The target is mRNA interferase: MPRRGTNGRPRTTDHGPRHSATGWPVLRGEIWQVDLSPVRGSEPDKQWPAIVVSNDRANSTAARLGRGVISVVPITSNADRVYPFQVLLSPGPSGLTVESKGQAEQVRSIAVQRFMRRIGRVSSTELAAIDDALRLHLDL

The starting antibody Fv, numbered sequentially along each chain: VH: EVTLKESGPALVKPTQTLTLTCTFSGFSLTDSDNYAGWIRQPPGKALEWLANIYYNDITNYNPSLKNRLTISKDTSKNQVVLTMTNMDPVDTATYYCARWEFYYADVWGQGTMVTVSS VL: DIQMTQSPSSLSASVGDRVTITCLASEDIYNDLAWYQQKPGKAPKLLIYAASKLQSGVPSRFSGSGSGTDYTLTISSLQPEDFATYYCQQYYNAGQTFGGGTKVEIK

All structures and binding outcomes here are computed from modelled complexes, and none is measured.

Round 1 puts aspartate in place of heavy-chain Tyr35, which rests on target Trp24, and asparagine in place of light-chain Tyr30, whose backbone hydrogen-bonds to target Arg117. Were the binder to take on both, the predicted result would be a loss of binding, so the start remains the running best. The variant cannot be placed reliably, leaving no contacts to explain the loss.

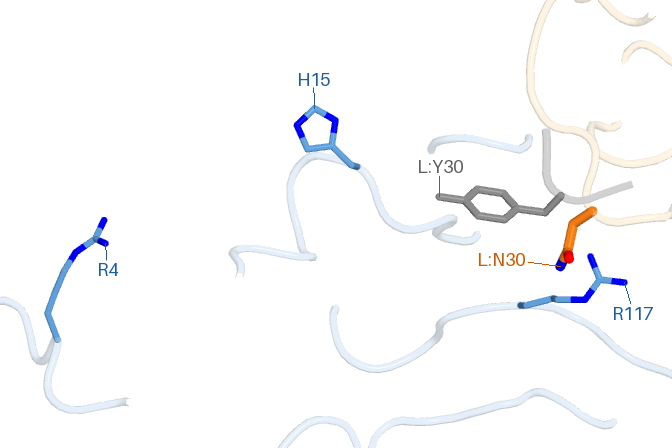
Asparagine in place of light-chain Tyr30, with the old side chain gray, the new one orange, and target Arg4, His15 and Arg117 blue. Dashes in these pictures mark polar contacts in a single prediction; the discussion ignores those that don't recur across predictions.

Round 2 tries asparagine in place of heavy-chain Tyr103 and glutamate in place of light-chain Tyr91. The former tyrosine lies against target Trp24 and Arg118 and hydrogen-bonds to that arginine's backbone; the latter bonds to Trp24 through its own backbone. For this variant, predicted binding strength shrinks sharply. No dependable pose emerges, though lost aromatic packing is a plausible cost.

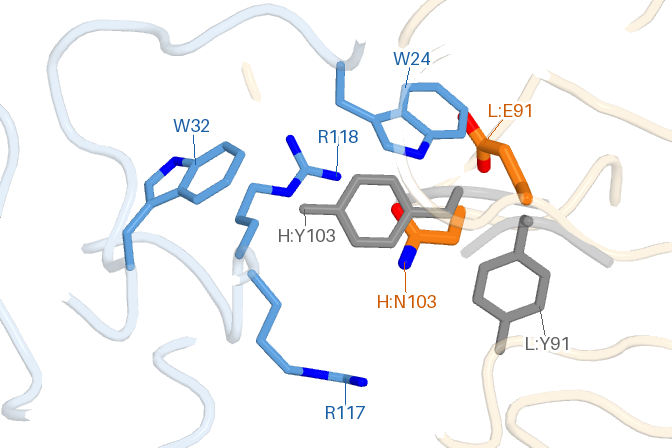
Heavy-chain Asn103 and light-chain Glu91, laid onto the earlier pose near target Trp24, Arg117 and Arg118.

Round 3 brings valine in place of heavy-chain Asn60, asparagine in place of heavy-chain Glu101 and isoleucine in place of light-chain Tyr91. Asn60 grazes target Gly23, Trp24 and Pro25, Glu101 grazes target Arg118, and Tyr91 makes its backbone bond to Trp24. For the binder carrying these mutations, the modelled association is favored over the running best, and all are carried forward.

The valine settles against target Pro25, plausibly a better nonpolar match, and the isoleucine keeps the backbone bond. As the pose shifts, heavy-chain Tyr103 leaves target Trp24 and hydrogen-bonds to target Glu30, while heavy-chain Phe102 comes off target Arg118. Light-chain Tyr30 and Tyr92 now lean on target Arg117, Tyr30 giving up its backbone bond.

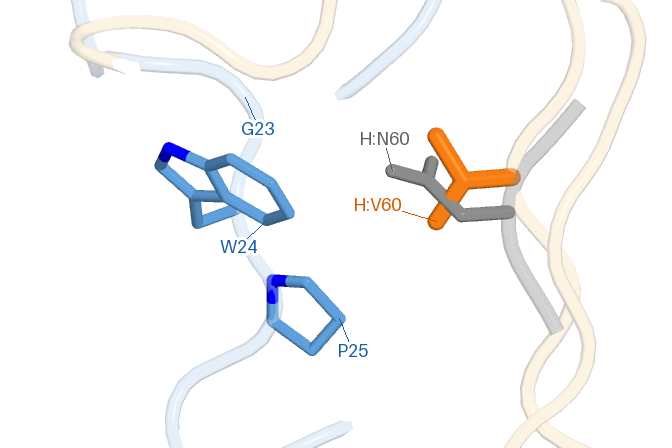
Valine in place of heavy-chain Asn60, with target Gly23, Trp24 and Pro25.

Round 4 alters the light chain, with glutamate in place of Ile91, asparagine in place of Tyr92 and tyrosine in place of Asn93. The backbones of Ile91 and Tyr92 bond to target Trp24, Tyr92 and Asn93 touch target Thr22, and Tyr92 also meets target Arg117. Were the binder to adopt these, the expected result would be a large loss of binding. The pose is uncertain, but the mutations may disrupt the loop's fit around Trp24.

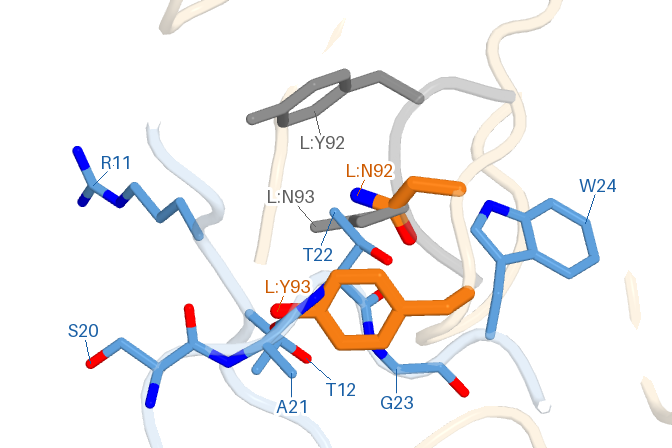
Light-chain Asn92 and Tyr93, laid onto the earlier pose near target Thr22, Gly23 and Trp24.

Round 5 sets leucine in place of heavy-chain Tyr35, now only brushing target Trp24 and Arg118, and asparagine in place of heavy-chain Phe102, which skims target Pro93. For this variant, computed binding strength grows, making it the running best. The leucine finds no lasting partner, and the asparagine just reaches target Arg121. These contacts explain little; perhaps shedding underused rings lets the binder settle into its shifted pose.

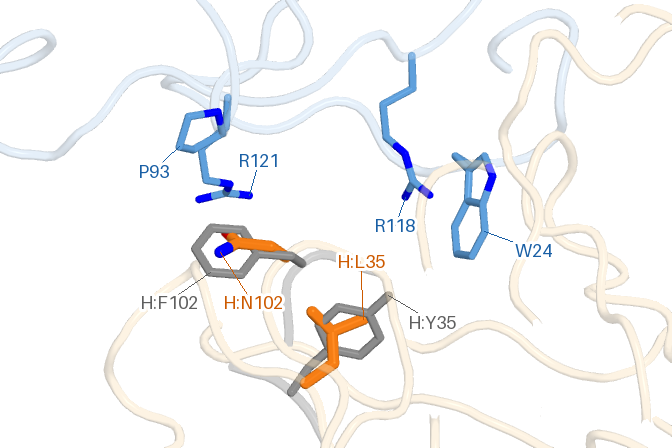
Heavy-chain Leu35 and Asn102, with target Trp24, Pro93, Arg118 and Arg121.

Round 6 has isoleucine in place of heavy-chain Tyr54, alanine in place of heavy-chain Tyr55 and glutamine in place of light-chain Asn93. The originals respectively cover target Pro25 and Leu27, hydrogen-bond to target Asp56 and touch target Thr22. For this binder, the predicted association is strongly disfavored relative to the running best.

Glutamine keeps Thr22, but isoleucine holds only Pro25 and alanine cannot make the Asp56 bond. The pose moves, bringing heavy-chain Leu35 onto target Trp24 and heavy-chain Tyr103 off target Gly120. Removing the neighboring tyrosines probably accounts for much of the cost.

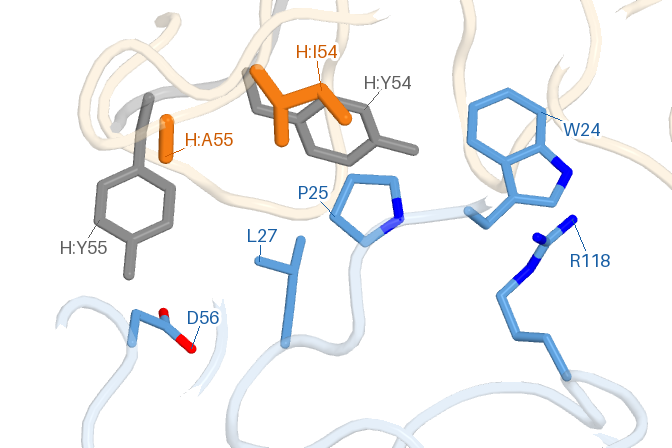
Heavy-chain Ile54 and Ala55, with target Pro25, Leu27 and Asp56.

Round 7 pairs asparagine in place of heavy-chain Tyr103 with methionine in place of light-chain Gln96. The tyrosine packs against target Arg118 and Gly120 and hydrogen-bonds to target Glu30 and the Gly120 backbone; the glutamine sits on target Trp24. Taking on both would bring a large predicted loss of binding. Both replacements touch Trp24, and heavy-chain Tyr55 gains packing against target Asp56, but asparagine seems too short to do the old tyrosine's job.

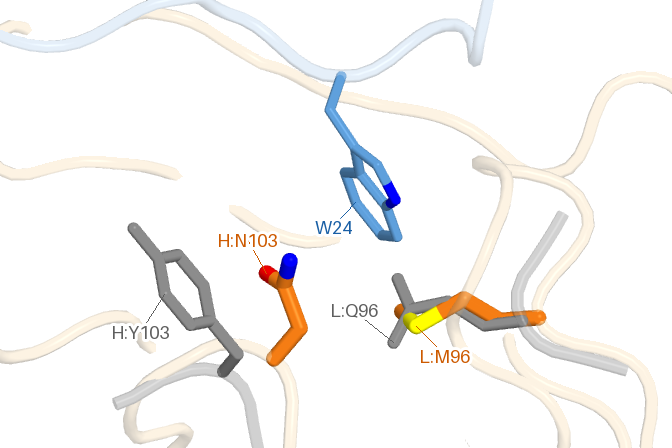
Heavy-chain Asn103 and light-chain Met96 beside target Trp24, with the old binder laid onto the new pose.

Round 8 introduces glutamate in place of heavy-chain Asp33, asparagine in place of heavy-chain Tyr54 and arginine in place of light-chain Lys53. Asp33 forms a salt bridge with target Arg121, Tyr54 covers target Pro25 and Leu27, and Lys53 brushes target Gly92. For this variant, modelled binding strength shrinks greatly. The binder shifts, and the replacements merely graze Arg121, Leu27 and Gly92 respectively. A small amide is probably poor cover for that nonpolar patch, and keeping the negative charge does not preserve the bridge.

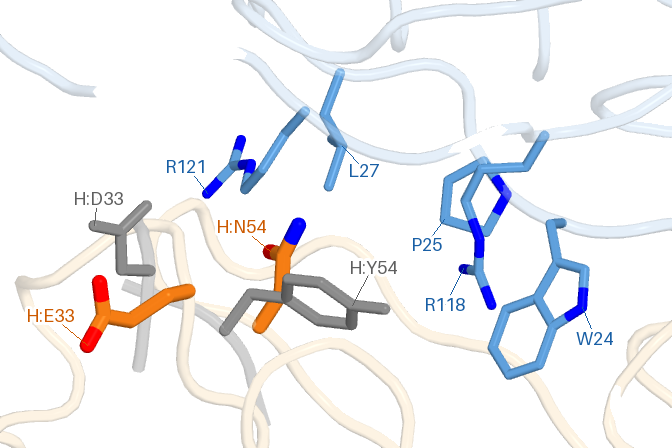
Heavy-chain Asn54 and Glu33, with target Pro25, Leu27 and Arg121.

Round 9 puts phenylalanine in place of heavy-chain Tyr54, on that same patch, and glutamate in place of light-chain Tyr30, which leans on target Arg117. For the binder carrying these, the computed association is disfavored relative to the running best.

Phenylalanine keeps the patch and adds target Trp24. Glutamate packs against Arg117 and bonds to it through the backbone, while light-chain Asp32 gains a salt bridge there. However, the pose shifts, separating heavy-chain Val60 from target Pro25 and heavy-chain Tyr103 from target Gly120, which may outweigh those gains.

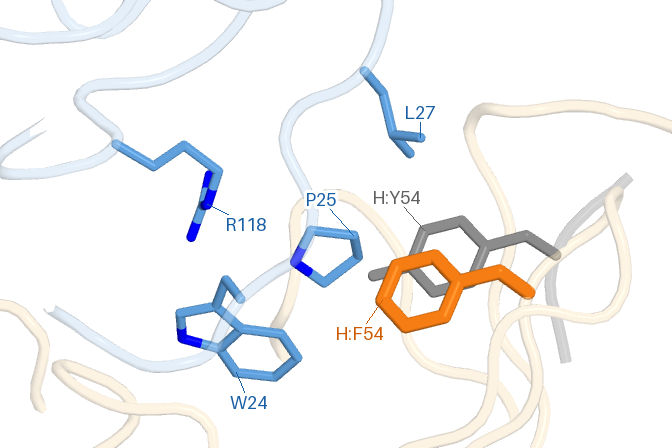
Phenylalanine in place of heavy-chain Tyr54, with target Trp24, Pro25 and Leu27.

Round 10 uses aspartate in place of heavy-chain Trp100, which has no stable target contact, and serine in place of both light-chain Tyr30 and Asn93, which touch target Arg117 and Thr22 respectively. Were the binder to accept these, the predicted result would be a severe loss of binding.

Both serines form hydrogen bonds to those partners, and the shifted pose adds contacts elsewhere. Yet light-chain Tyr92 leaves Arg117, and heavy-chain Tyr103 loses its bond to target Gly120. The tryptophan may support its loop from within, a role a charged residue would fill poorly.

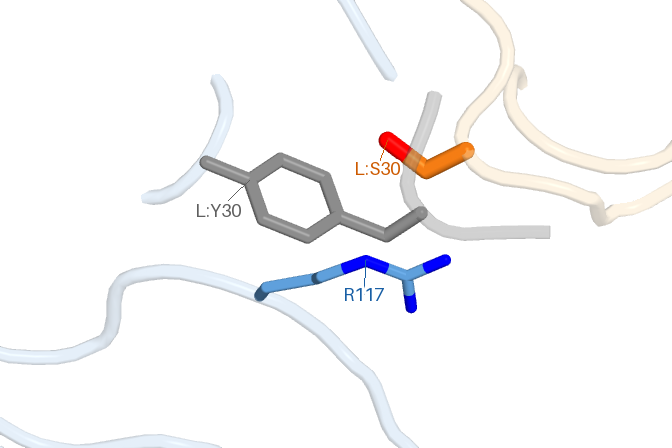
Serine in place of light-chain Tyr30, with target Arg117.

Round 11 combines glutamate in place of heavy-chain Asn101, asparagine in place of heavy-chain Tyr103 and tyrosine in place of light-chain Ile91. Asn101 has no regular partner, Tyr103 engages target Glu30, Arg118 and Gly120, and Ile91 bonds to target Trp24. For this variant, expected binding strength falls steeply.

The glutamate stays free and the light-chain backbone bond survives, but heavy-chain Asn103 reaches only Trp24. In the shifted pose, heavy-chain Asn102 bonds to target Arg118 and light-chain Asp32 bridges to target Arg117, apparently without making up for the missing ring.

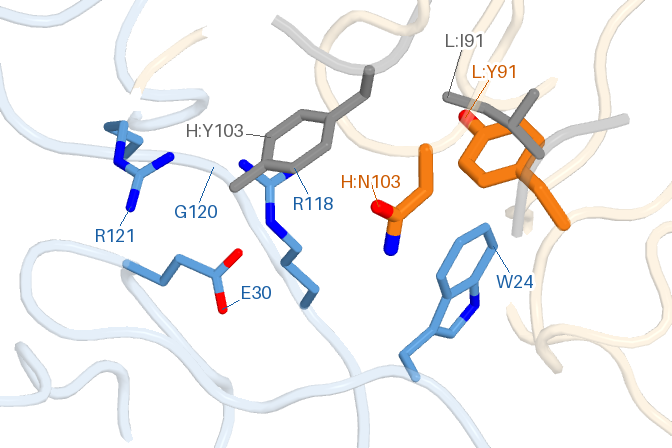
Heavy-chain Asn103 and light-chain Tyr91, with target Trp24, Glu30, Arg118 and Gly120.

Round 12 has serine in place of heavy-chain Asp33, the salt-bridge partner of target Arg121, and glutamate in place of the unengaged heavy-chain Asn101. For this binder, the predicted association is favored over the running best, and both mutations are kept. Serine still packs against Arg121, glutamate makes no lasting contact, and a shift brings heavy-chain Ser32 onto target Leu27. That packing may be worth more than the bridge, since pairing charges also costs them bound water.

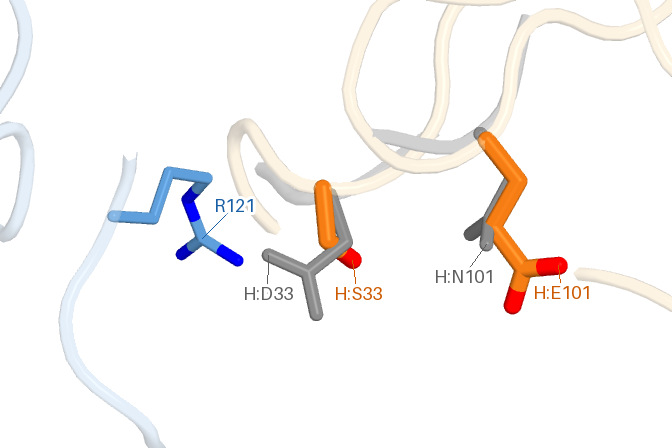
Heavy-chain Ser33 and Glu101 with target Arg121, the old binder laid onto the new pose.

Round 13 tries valine in place of heavy-chain Tyr103, whose contacts now include target Arg121, and aspartate in place of light-chain Asn93, on target Thr22. Were the binder to take these on, the modelled result would be a loss of binding. Aspartate keeps Thr22, and light-chain Asp32 bridges to target Arg117 as the pose moves. Valine packs against target Trp24 and Arg118 but lacks the tyrosine's reach and hydrogen bonds, the likely cost.

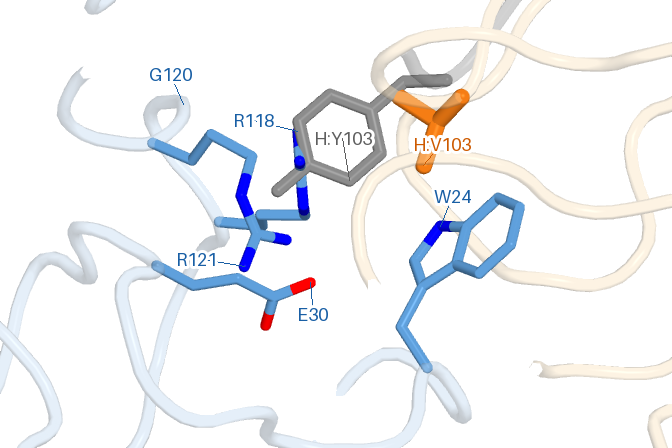
Valine in place of heavy-chain Tyr103, with target Trp24, Glu30, Arg118 and Gly120.

Round 14 sets glutamine in place of heavy-chain Asn102, which grazes target Arg121, and leucine in place of light-chain Tyr30, on target Arg117. For this variant, predicted binding strength shrinks. Glutamine skims target Pro93, while leucine keeps Arg117 and adds a backbone bond. The light-chain Asp32 bridge forms and heavy-chain Ile58 meets target Ser60, but heavy-chain Ser32 leaves target Leu27. The contacts give no clear explanation, though a ring may suit the arginine's flat, charged end better.

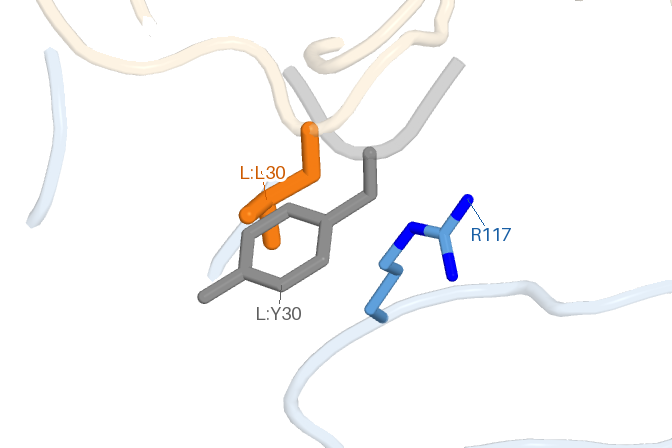
Leucine in place of light-chain Tyr30, with target Arg117.

Round 15 puts aspartate in place of heavy-chain Ser33, against target Arg121, and serine in place of light-chain Asn93, against target Thr22. For the binder carrying both, the computed association is disfavored relative to the running best. Aspartate touches Arg121 without a salt bridge, serine only brushes target Thr22 and Trp24, and heavy-chain Ser32 loses target Leu27. Looser packing at either site could be responsible.

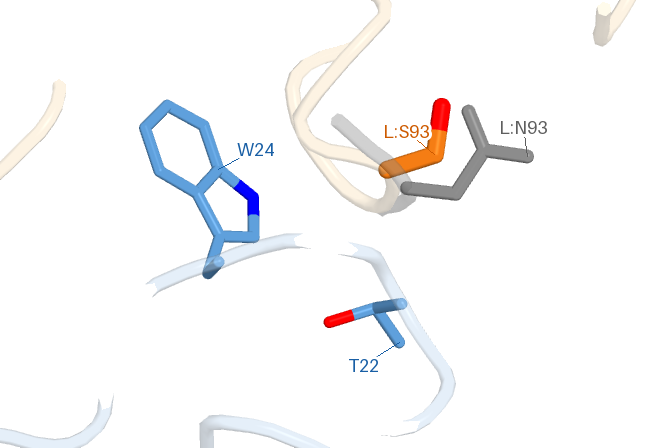
Serine in place of light-chain Asn93, with target Thr22 and Trp24.

The best design overall comes from round 12 and is predicted to bind far better than the start: VH: EVTLKESGPALVKPTQTLTLTCTFSGFSLTDSSNLAGWIRQPPGKALEWLANIYYNDITVYNPSLKNRLTISKDTSKNQVVLTMTNMDPVDTATYYCARWENYYADVWGQGTMVTVSS VL: DIQMTQSPSSLSASVGDRVTITCLASEDIYNDLAWYQQKPGKAPKLLIYAASKLQSGVPSRFSGSGSGTDYTLTISSLQPEDFATYYCQQIYNAGQTFGGGTKVEIK

It differs from the start in carrying heavy-chain Ser33, Leu35, Val60 and Asn102 and light-chain Ile91.

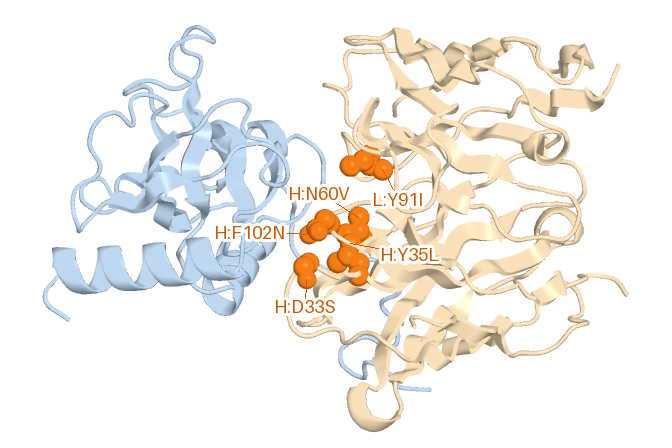
The whole final complex, with the target pale blue, the binder pale orange and side chains that differ from the start as orange spheres.

Because the mutations come in groups, preferences at single positions remain inferences. The predictions most consistently favor tyrosine at heavy-chain 103, where it combines packing on target Arg118, Gly120 and Arg121 with hydrogen bonds to target Glu30 and the Gly120 backbone. They also favor heavy-chain Tyr54 over target Pro25 and Leu27, a nonpolar heavy-chain Val60 beside Pro25, and heavy-chain Tyr55 bonding to target Asp56. A small serine at heavy-chain 33 suits target Arg121, and heavy-chain 35 and 102 need no rings.

On the other side, the predictions favor light-chain Tyr30 and Tyr92 against target Arg117, with light-chain 91 to 96 fitted around target Thr22, Gly23 and Trp24. That fit uses backbone hydrogen bonds and packing from light-chain Asn93, Ala94 and Gln96. They disfavor variants that replace the engaged tyrosines or put an acid at light-chain 91 or heavy-chain 100, and extra polar contacts elsewhere do not appear to repay the loss of those rings.